A phenylalanine at the end of a helix is the most distinctive residue of this site on NAD(P)H-dependent oxidoreductase subunit E from Bacillota. The binder is a nanobody, numbered sequentially along its chain rather than by an antibody scheme. All structures and binding changes described here are computed, and none is confirmed by measurement.

Target sequence: MCDEKNEELIFKEKLDETVESFGKGSQEGAKVSIRNCQDFFGCVSISHQKQIAQAFEIDEKYIKTIIKFIPSIKESKVEYEIVCCSGPRCAKNGLMEVLKTVKKELGMDFNETSTDGKIRLRTQNCFKKCKDGPNIMINGKFYHHMDAEKTKEVLEKIK

Starting nanobody: QVQLVESGGGSVQAGGSLRLSCAASGNTLYYLEYGWFRQGPGKEREGVASIEQSGGRTYYTDSVKGRFTISQDNAKNTIYLQMNSLKPEDTAMYFCAGLGPIPLGQDKPTFKIYWGRGTQVTVSS

The predicted pose of the binder on its target:
Amino acid sequence: MCDEKNEELIFKEKLDETVESFGKGSQEGAKVSIRNCQDFFGCVSISHQKQIAQAFEIDEKYIKTIIKFIPSIKESKVEYEIVCCSGPRCAKNGLMEVLKTVKKELGMDFNETSTDGKIRLRTQNCFKKCKDGPNIMINGKFYHHMDAEKTKEVLEKIK
Amino acid sequence: QVQLVESGGGSVQAGGSLRLSCAASGNTLYYLEYGWFRQGPGKEREGVASIEQSGGRTYYTDSVKGRFTISQDNAKNTIYLQMNSLKPEDTAMYFCAGLGPIPLGQDKPTFKIYWGRGTQVTVSS
Repeated sequence: MCDEKNEELIFKEKLDETVESFGKGSQEGAKVSIRNCQDFFGCVSISHQKQIAQAFEIDEKYIKTIIKFIPSIKESKVEYEIVCCSGPRCAKNGLMEVLKTVKKELGMDFNETSTDGKIRLRTQNCFKKCKDGPNIMINGKFYHHMDAEKTKEVLEKIK
Repeated sequence: QVQLVESGGGSVQAGGSLRLSCAASGNTLYYLEYGWFRQGPGKEREGVASIEQSGGRTYYTDSVKGRFTISQDNAKNTIYLQMNSLKPEDTAMYFCAGLGPIPLGQDKPTFKIYWGRGTQVTVSS
């Protein structure tokens, strides 16, 4: 019941302990702290990356290098992955209106993660479902025959 | 200078198995972790599995958990990836990688990923 503020304090105390144990500049200490952050929060946000970098006196670039290397680390807690078709056949079926609506409704561009970290938006060349297009896929579920209004309705359900 | 050389790639039917090997040579002082990455057609390179050099703790991307096993033989400086229950979506160029090193005698540690040349794995349906 005690919330994210209490959890951040607990994490900070653990981070300080790790810095004391491994020493500033420690590659292993930074890796442990990244792992602890992932285990505790489910992700290692940009804010947490800065916090770990500052505590160890290590450039943020190197924190990202460690994160890229460990396959289970997430930089955000994505709840929805939205994939839009970008194939040529879908473009003739009104895909451009669908893509415009997706970007407008989410306030995002493709290959971005939303500011709250919950939505990842990308494209894929072909779903092999062009006859049913325009297509979008949300967390692996396909939505067929999309238009601007249907796109808006589907996206409102995920906020 | 660290060199990573992969072997064991090839073609296999869906459901089959392959074992990749990665020989690490040169100045391999104090790597924190070894890993396997892959890059499929038209995709970005993604991490698959990693193993801490000290203590042997392993990490996996969700899509390979339960099917792939990373391991190491420290006496041979060799890292393995056992790939079971292979699927067509596992088709990719597979790269061995090392995180580090922490060089003895350097004033500033650097975080760097060292890459192998890659070995192709093709899984047909």

That phenylalanine, Phe69, meets the binder's Glu33, Phe37, Ser50, Ala97, Leu99 and Ile113. Nearby, the target's Lys31 forms salt bridges with the binder's Glu33 and Glu52, while Gln27, Tyr62, Thr65 and Ile66, all in helices, face the binder's CDR3 loop. Each candidate is compared with the parent sequence, the best design so far, and its mutations are kept only if it is predicted to improve on it.

## Candidate 1: position 111

For the F111A variant, the interface with the target is predicted to bind about as well as before. Phe111 in CDR3 lies against the target's Gln27, Ile58, Tyr62 and Ile66, whereas alanine reaches only Tyr62 and Thr65. Despite its broad contact, the ring appears dispensable.

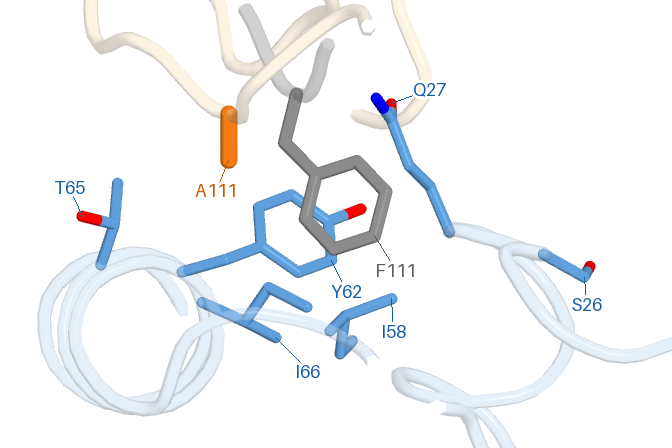
F111A is shown near Gln27, Tyr62 and Ile66, with the old side chain gray, the new one orange and target residues blue. Dashes in these pictures mark polar contacts in a single prediction; a bond that most other predictions lack is treated as absent in the text.

## Candidate 2: positions 32 and 50

Carrying L32V/S50V, the binder is expected to attach less firmly. In CDR1, Leu32 rests against the target's Gln27 and Glu28, but the shorter valine keeps no steady contact. In CDR2, Val50 retains serine's contact with Phe69 and adds Pro71. Lost reach at position 32 is a plausible cause, though neither mutation is tested alone.

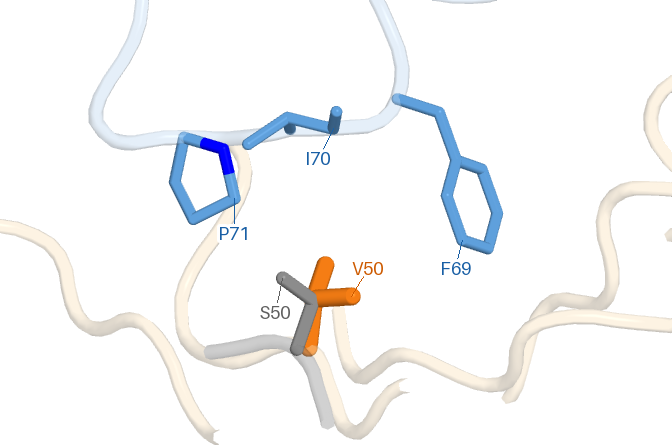
S50V is shown beside the target's Phe69, Ile70 and Pro71.

## Candidate 3: position 113

The I113Y variant brings a predicted loss of affinity. Like the CDR3 isoleucine it replaces, tyrosine touches the target's Thr65 and Phe69, and it also forms hydrogen bonds to their backbone. The added bonds do not explain the loss; perhaps the bulky ring fits less comfortably than a compact aliphatic group.

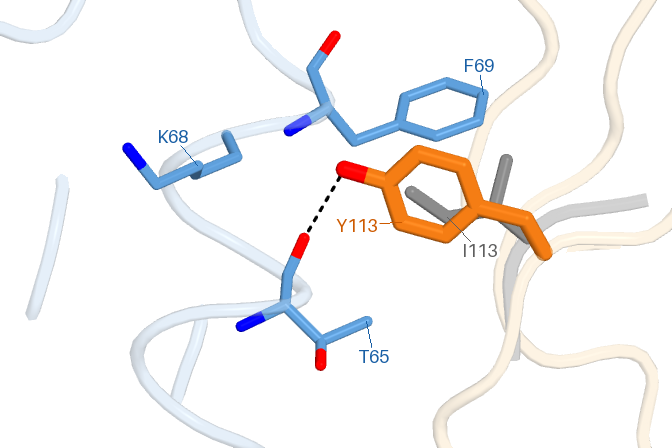
I113Y is shown with the target's Thr65, Lys68 and Phe69.

## Candidate 4: positions 32 and 113

Should L32K/I113F be made, recognition of the target is expected to deteriorate. Lys32 only grazes the target's Gln27, giving up leucine's contact with Glu28. Phe113 adds Lys68 to Thr65 and Phe69, and the binder's Arg57 comes against the target's Arg35. Either mutation could be responsible, although the result fits a preference against rings at position 113.

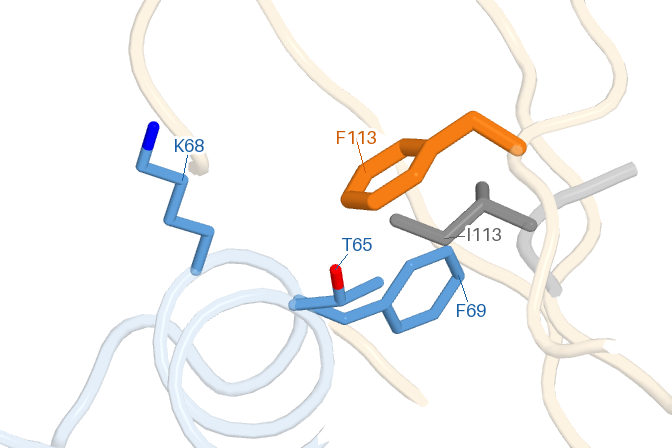
I113F is shown with the target's Thr65, Lys68 and Phe69.

## Candidate 5: position 110

T110V leaves predicted binding essentially unchanged. Threonine and valine have similar shapes, and each only brushes the target's Gln27 from CDR3, so exchanging a hydroxyl for a methyl probably matters little here.

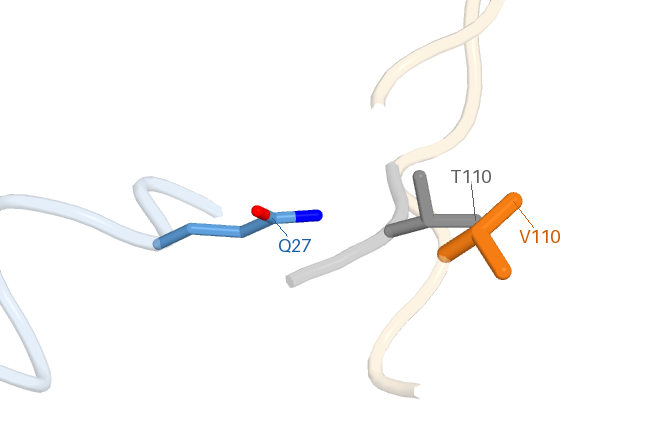
T110V is shown near the target's Gln27.

## Candidate 6: positions 52 and 99

For E52K/L99I, the modelled interface binds far worse, and no reliable arrangement of the complex emerges. In the parent, Glu52 in CDR2 pairs with the target's Lys31, and Leu99 in CDR3 covers Ile66 and Phe69. Reversing the charge would turn attraction into repulsion, a likely problem, but isoleucine's different branching may also contribute.

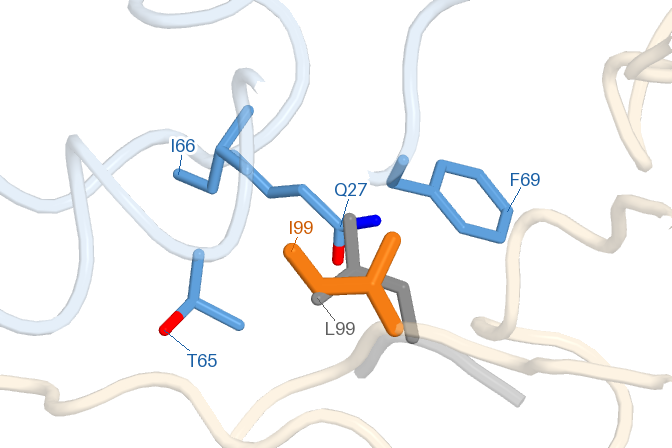
L99I is shown with the target's Gln27, Thr65, Ile66 and Phe69.

## Candidate 7: position 50

Carrying S50M, the binder is predicted to attach with about equal firmness. Methionine extends serine's contact with the target's Phe69 to Ile70. The binder's Tyr59 gains a hydrogen bond to Arg35, while its Glu33 loses touch with Phe69. These shifts may offset one another.

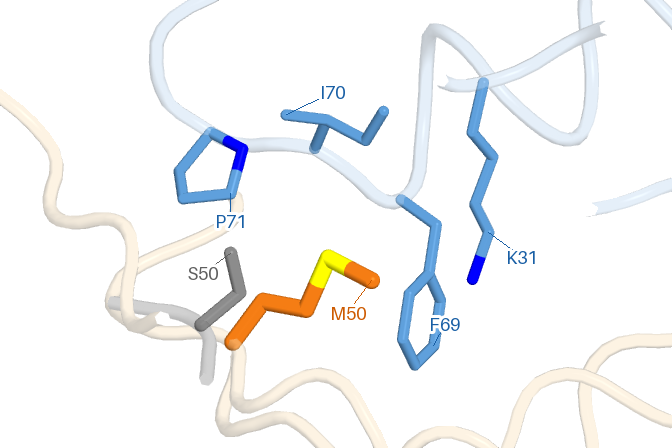
S50M is shown among the target's Lys31, Phe69, Ile70 and Pro71.

## Candidate 8: positions 34 and 50

The Y34T/S50D variant suffers a large predicted loss of affinity, with no dependable bound model. Aspartate would put a charge where Ser50 meets the target's nonpolar Phe69. Tyr34 in CDR1 hardly contacts that ring, but it may support the binder's own structure, so either mutation could be at fault.

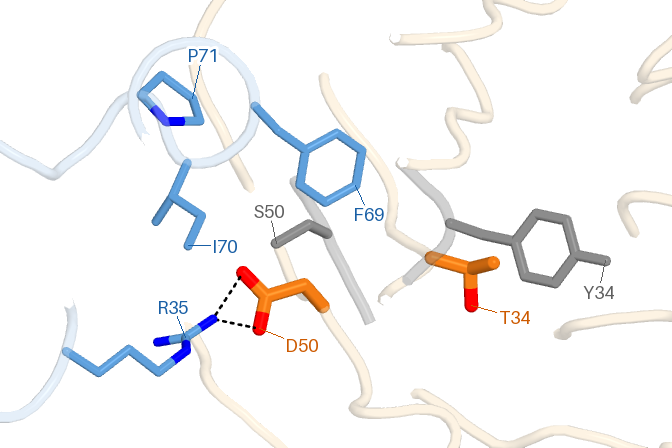
Y34T/S50D is shown near the target's Arg35, Phe69, Ile70 and Pro71.

## Candidate 9: positions 33 and 109

Should E33I/P109L be made, recognition is predicted to improve, and this candidate becomes the parent sequence. Ile33 in CDR1 gives up the salt bridge to the target's Lys31 but keeps the contact with Phe69. Leu109 in CDR3, like proline, skims Gly25 and Gln27, and now Ile58 as well.

Elsewhere in the binder, Tyr30 gains a hydrogen bond to the target's Glu28, Leu32 reaches Lys31, and Ser50 trades its packing against Phe69 for a hydrogen bond to that residue's backbone. A nonpolar neighbour may suit the ring better than a carboxylate, but removing proline could also reshape CDR3, so the credit belongs to the pair.

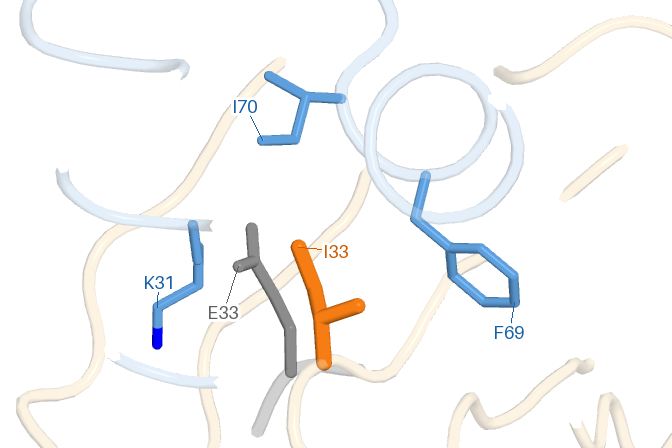
E33I is shown with the target's Lys31, Phe69 and Ile70.

## Candidate 10: position 111

F111Y makes little difference to predicted binding. In the new parent, Phe111 leans on the target's Tyr62, whereas tyrosine leans on Gln27. As with alanine earlier, the position appears tolerant.

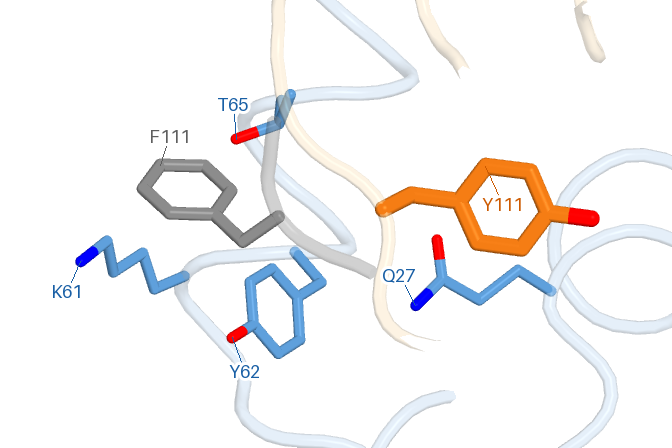
F111Y is shown near the target's Gln27, Lys61, Tyr62 and Thr65.

## Candidate 11: positions 107 and 113

For D107L/I113D, the interface is expected to bind far worse, and the binder cannot be placed reliably. Asp107 in CDR3 lies at the fringe, near the target's Gly25, Ser26 and Gln27, while Ile113 sits against Thr65 and Phe69. Burying a carboxylate there is probably costly, although Asp107 may also help shape the loop.

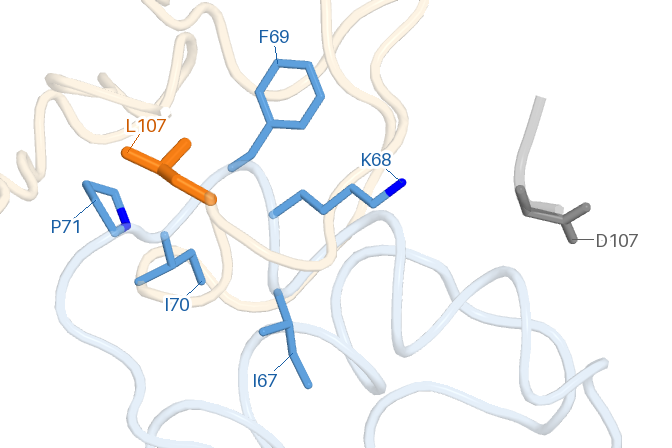
D107L is shown with the target's Lys68, Phe69 and Ile70, with the variant laid onto the earlier design's pose.

## Candidate 12: positions 50 and 107

Carrying S50I/D107S, the binder is predicted to attach much less firmly, with no trustworthy docking geometry. Isoleucine lacks the hydroxyl with which Ser50 can bond to the backbone of the target's Phe69, and its branching may crowd the site. However, the peripheral Asp107 is again replaced, so the cause remains open.

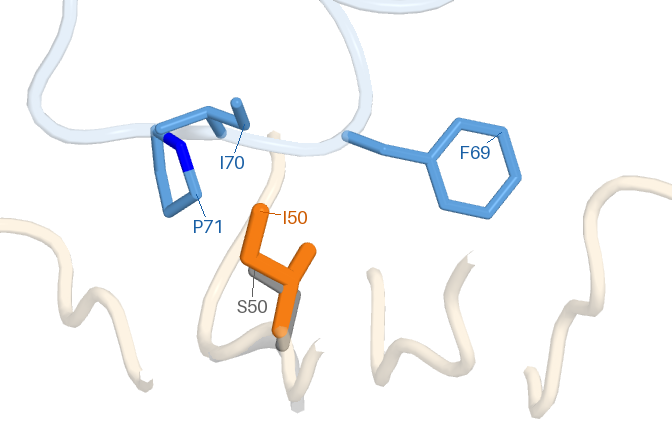
S50I is shown by the target's Phe69, Ile70 and Pro71, with the variant laid onto the earlier design's pose.

## Candidate 13: positions 32 and 50

The L32Q/S50F variant shows a steep fall in predicted affinity and yields no convincing complex. Leu32 in the parent contacts the target's Gln27, Glu28, Lys31 and Ile66, and glutamine would make that surface more polar. Phenylalanine would force a rigid ring into Ser50's place beside Phe69. Both are plausible liabilities.

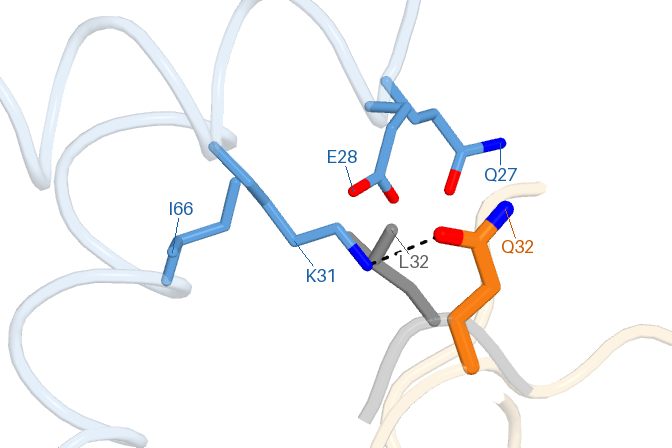
L32Q is shown among the target's Gln27, Glu28, Lys31 and Ile66.

## Candidate 14: positions 97 and 102

Should A97L/I102V be made, recognition is expected to deteriorate sharply, leaving the binding mode uncertain. Both positions belong to CDR3. Ala97 already touches the target's Phe69, so leucine may not fit, while valine shortens the side chain that meets Gln27. Their effects cannot be separated.

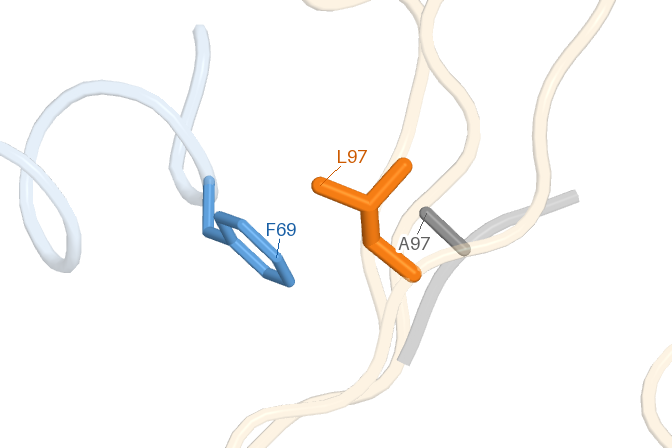
A97L is shown beside the target's Phe69.

## Candidate 15: position 98

G98A leaves modelled binding about where it was. Glycine and alanine at this CDR3 position both make only glancing contact with the target's Phe69, so the extra methyl seems to fit without adding much.

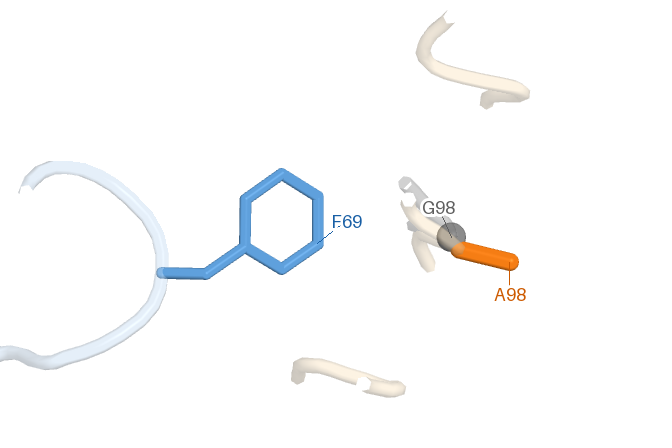
G98A is shown near the target's Phe69.

## Candidate 16: position 108

For K108T, the interface is predicted to bind much like the parent's. Lys108 in CDR3 forms a hydrogen bond through its backbone to the target's Gln27, whereas threonine makes no lasting contact. That bond apparently contributes little.

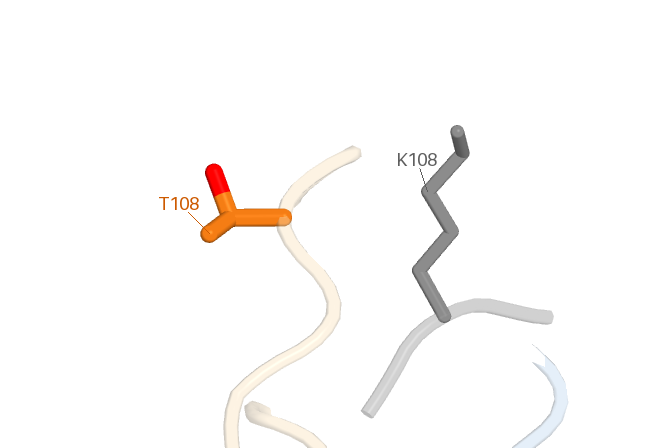
K108T is shown with the old binder laid onto the new pose and no target residue close enough to draw.

## Candidate 17: positions 32 and 111

Carrying L32Y/F111A, the binder is expected to attach less firmly. Tyr32 gains a hydrogen bond to the target's Gln27 and still touches Lys31, but loses Glu28 and Ile66. Ala111 keeps the contact with Tyr62. The binder's Tyr30 loses its bond to Glu28, and its Glu52 loses a salt bridge with Arg35 and approaches the like-charged Glu28. Since F111A alone is roughly neutral in the earlier parent, L32Y is the likelier cause.

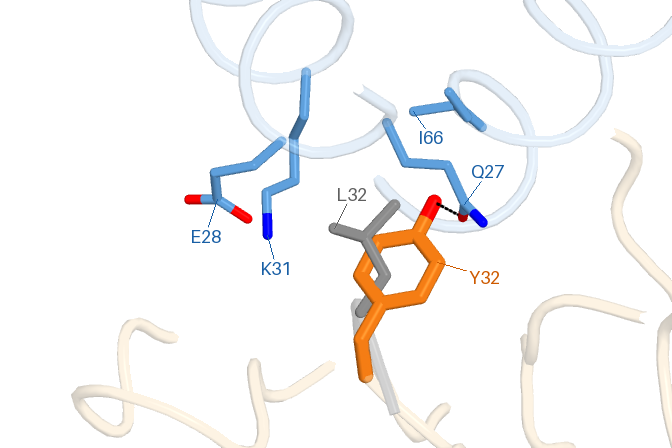
L32Y is shown among the target's Gln27, Glu28, Lys31 and Ile66.

## Candidate 18: position 99

The L99Y variant brings a predicted gain in affinity and becomes the parent sequence. Tyrosine preserves leucine's contacts with the target's Thr65, Ile66 and Phe69, and extends to Gln27, which it both touches and hydrogen-bonds. Contact with the target's Pro71 passes from the binder's Tyr59 to Thr61. The gain probably comes from a ring that covers the nonpolar patch while delivering its hydroxyl to a polar partner.

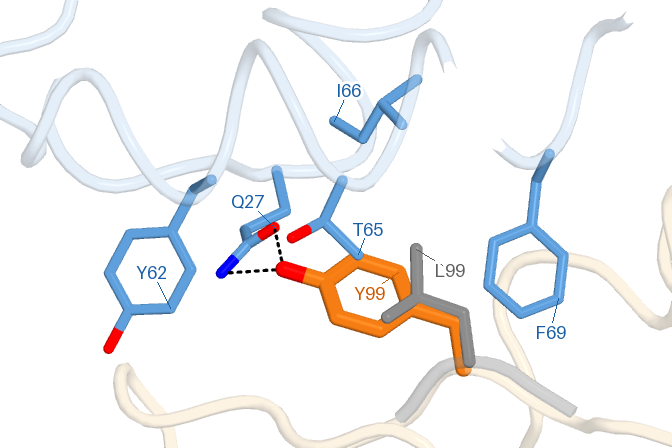
L99Y is shown with the target's Gln27, Tyr62, Thr65, Ile66 and Phe69.

## What the target asks of a binder

The best design carries E33I/L99Y/P109L. It is predicted to bind far better than the starting nanobody, and its interface is modelled with confidence.

Final sequence: QVQLVESGGGSVQAGGSLRLSCAASGNTLYYLIYGWFRQGPGKEREGVASIEQSGGRTYYTDSVKGRFTISQDNAKNTIYLQMNSLKPEDTAMYFCAGYGPIPLGQDKLTFKIYWGRGTQVTVSS

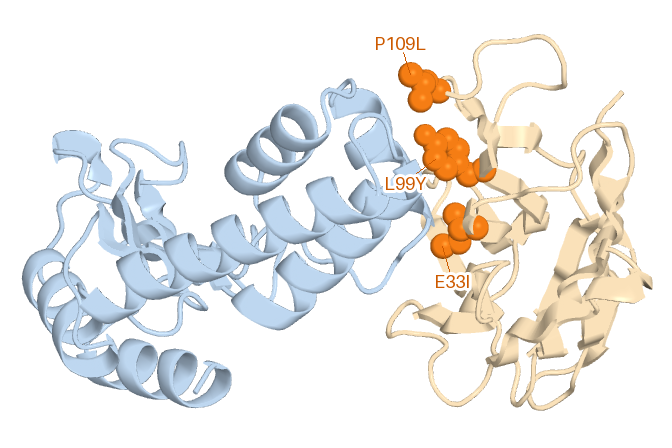
The final complex is shown with the target pale blue, the binder pale orange and the side chains that differ from the start as orange spheres.

The predictions favor a close, largely nonpolar enclosure of the target's Phe69, built from the binder's Ile33, Phe37, Ala97, Tyr99 and Ile113, with Ser50 bonding to the target's backbone. Position 99 benefits from an aromatic side chain that can also hydrogen-bond to Gln27, whereas position 113 does best with the aliphatic isoleucine. Ile33 and Leu109 are supported as a pair.

Beside this core, the predictions favor leucine at binder position 32 and an acidic residue at 52, facing the target's Lys31 and Arg35. Binder positions 98, 108, 110 and 111 tolerate the substitutions tried, without predicted benefit.

Tyrosine at 113 is best avoided. On the weaker evidence of paired mutations, so are phenylalanine or aspartate there, a positive charge at 52, extra bulk at 97, replacement of Leu32 or Asp107, and charged, branched or aromatic residues at 50, where flexible methionine is tolerated in the starting design. Added hydrogen bonds alone do not ensure better predicted binding; the models favor those that accompany a good nonpolar fit around Phe69.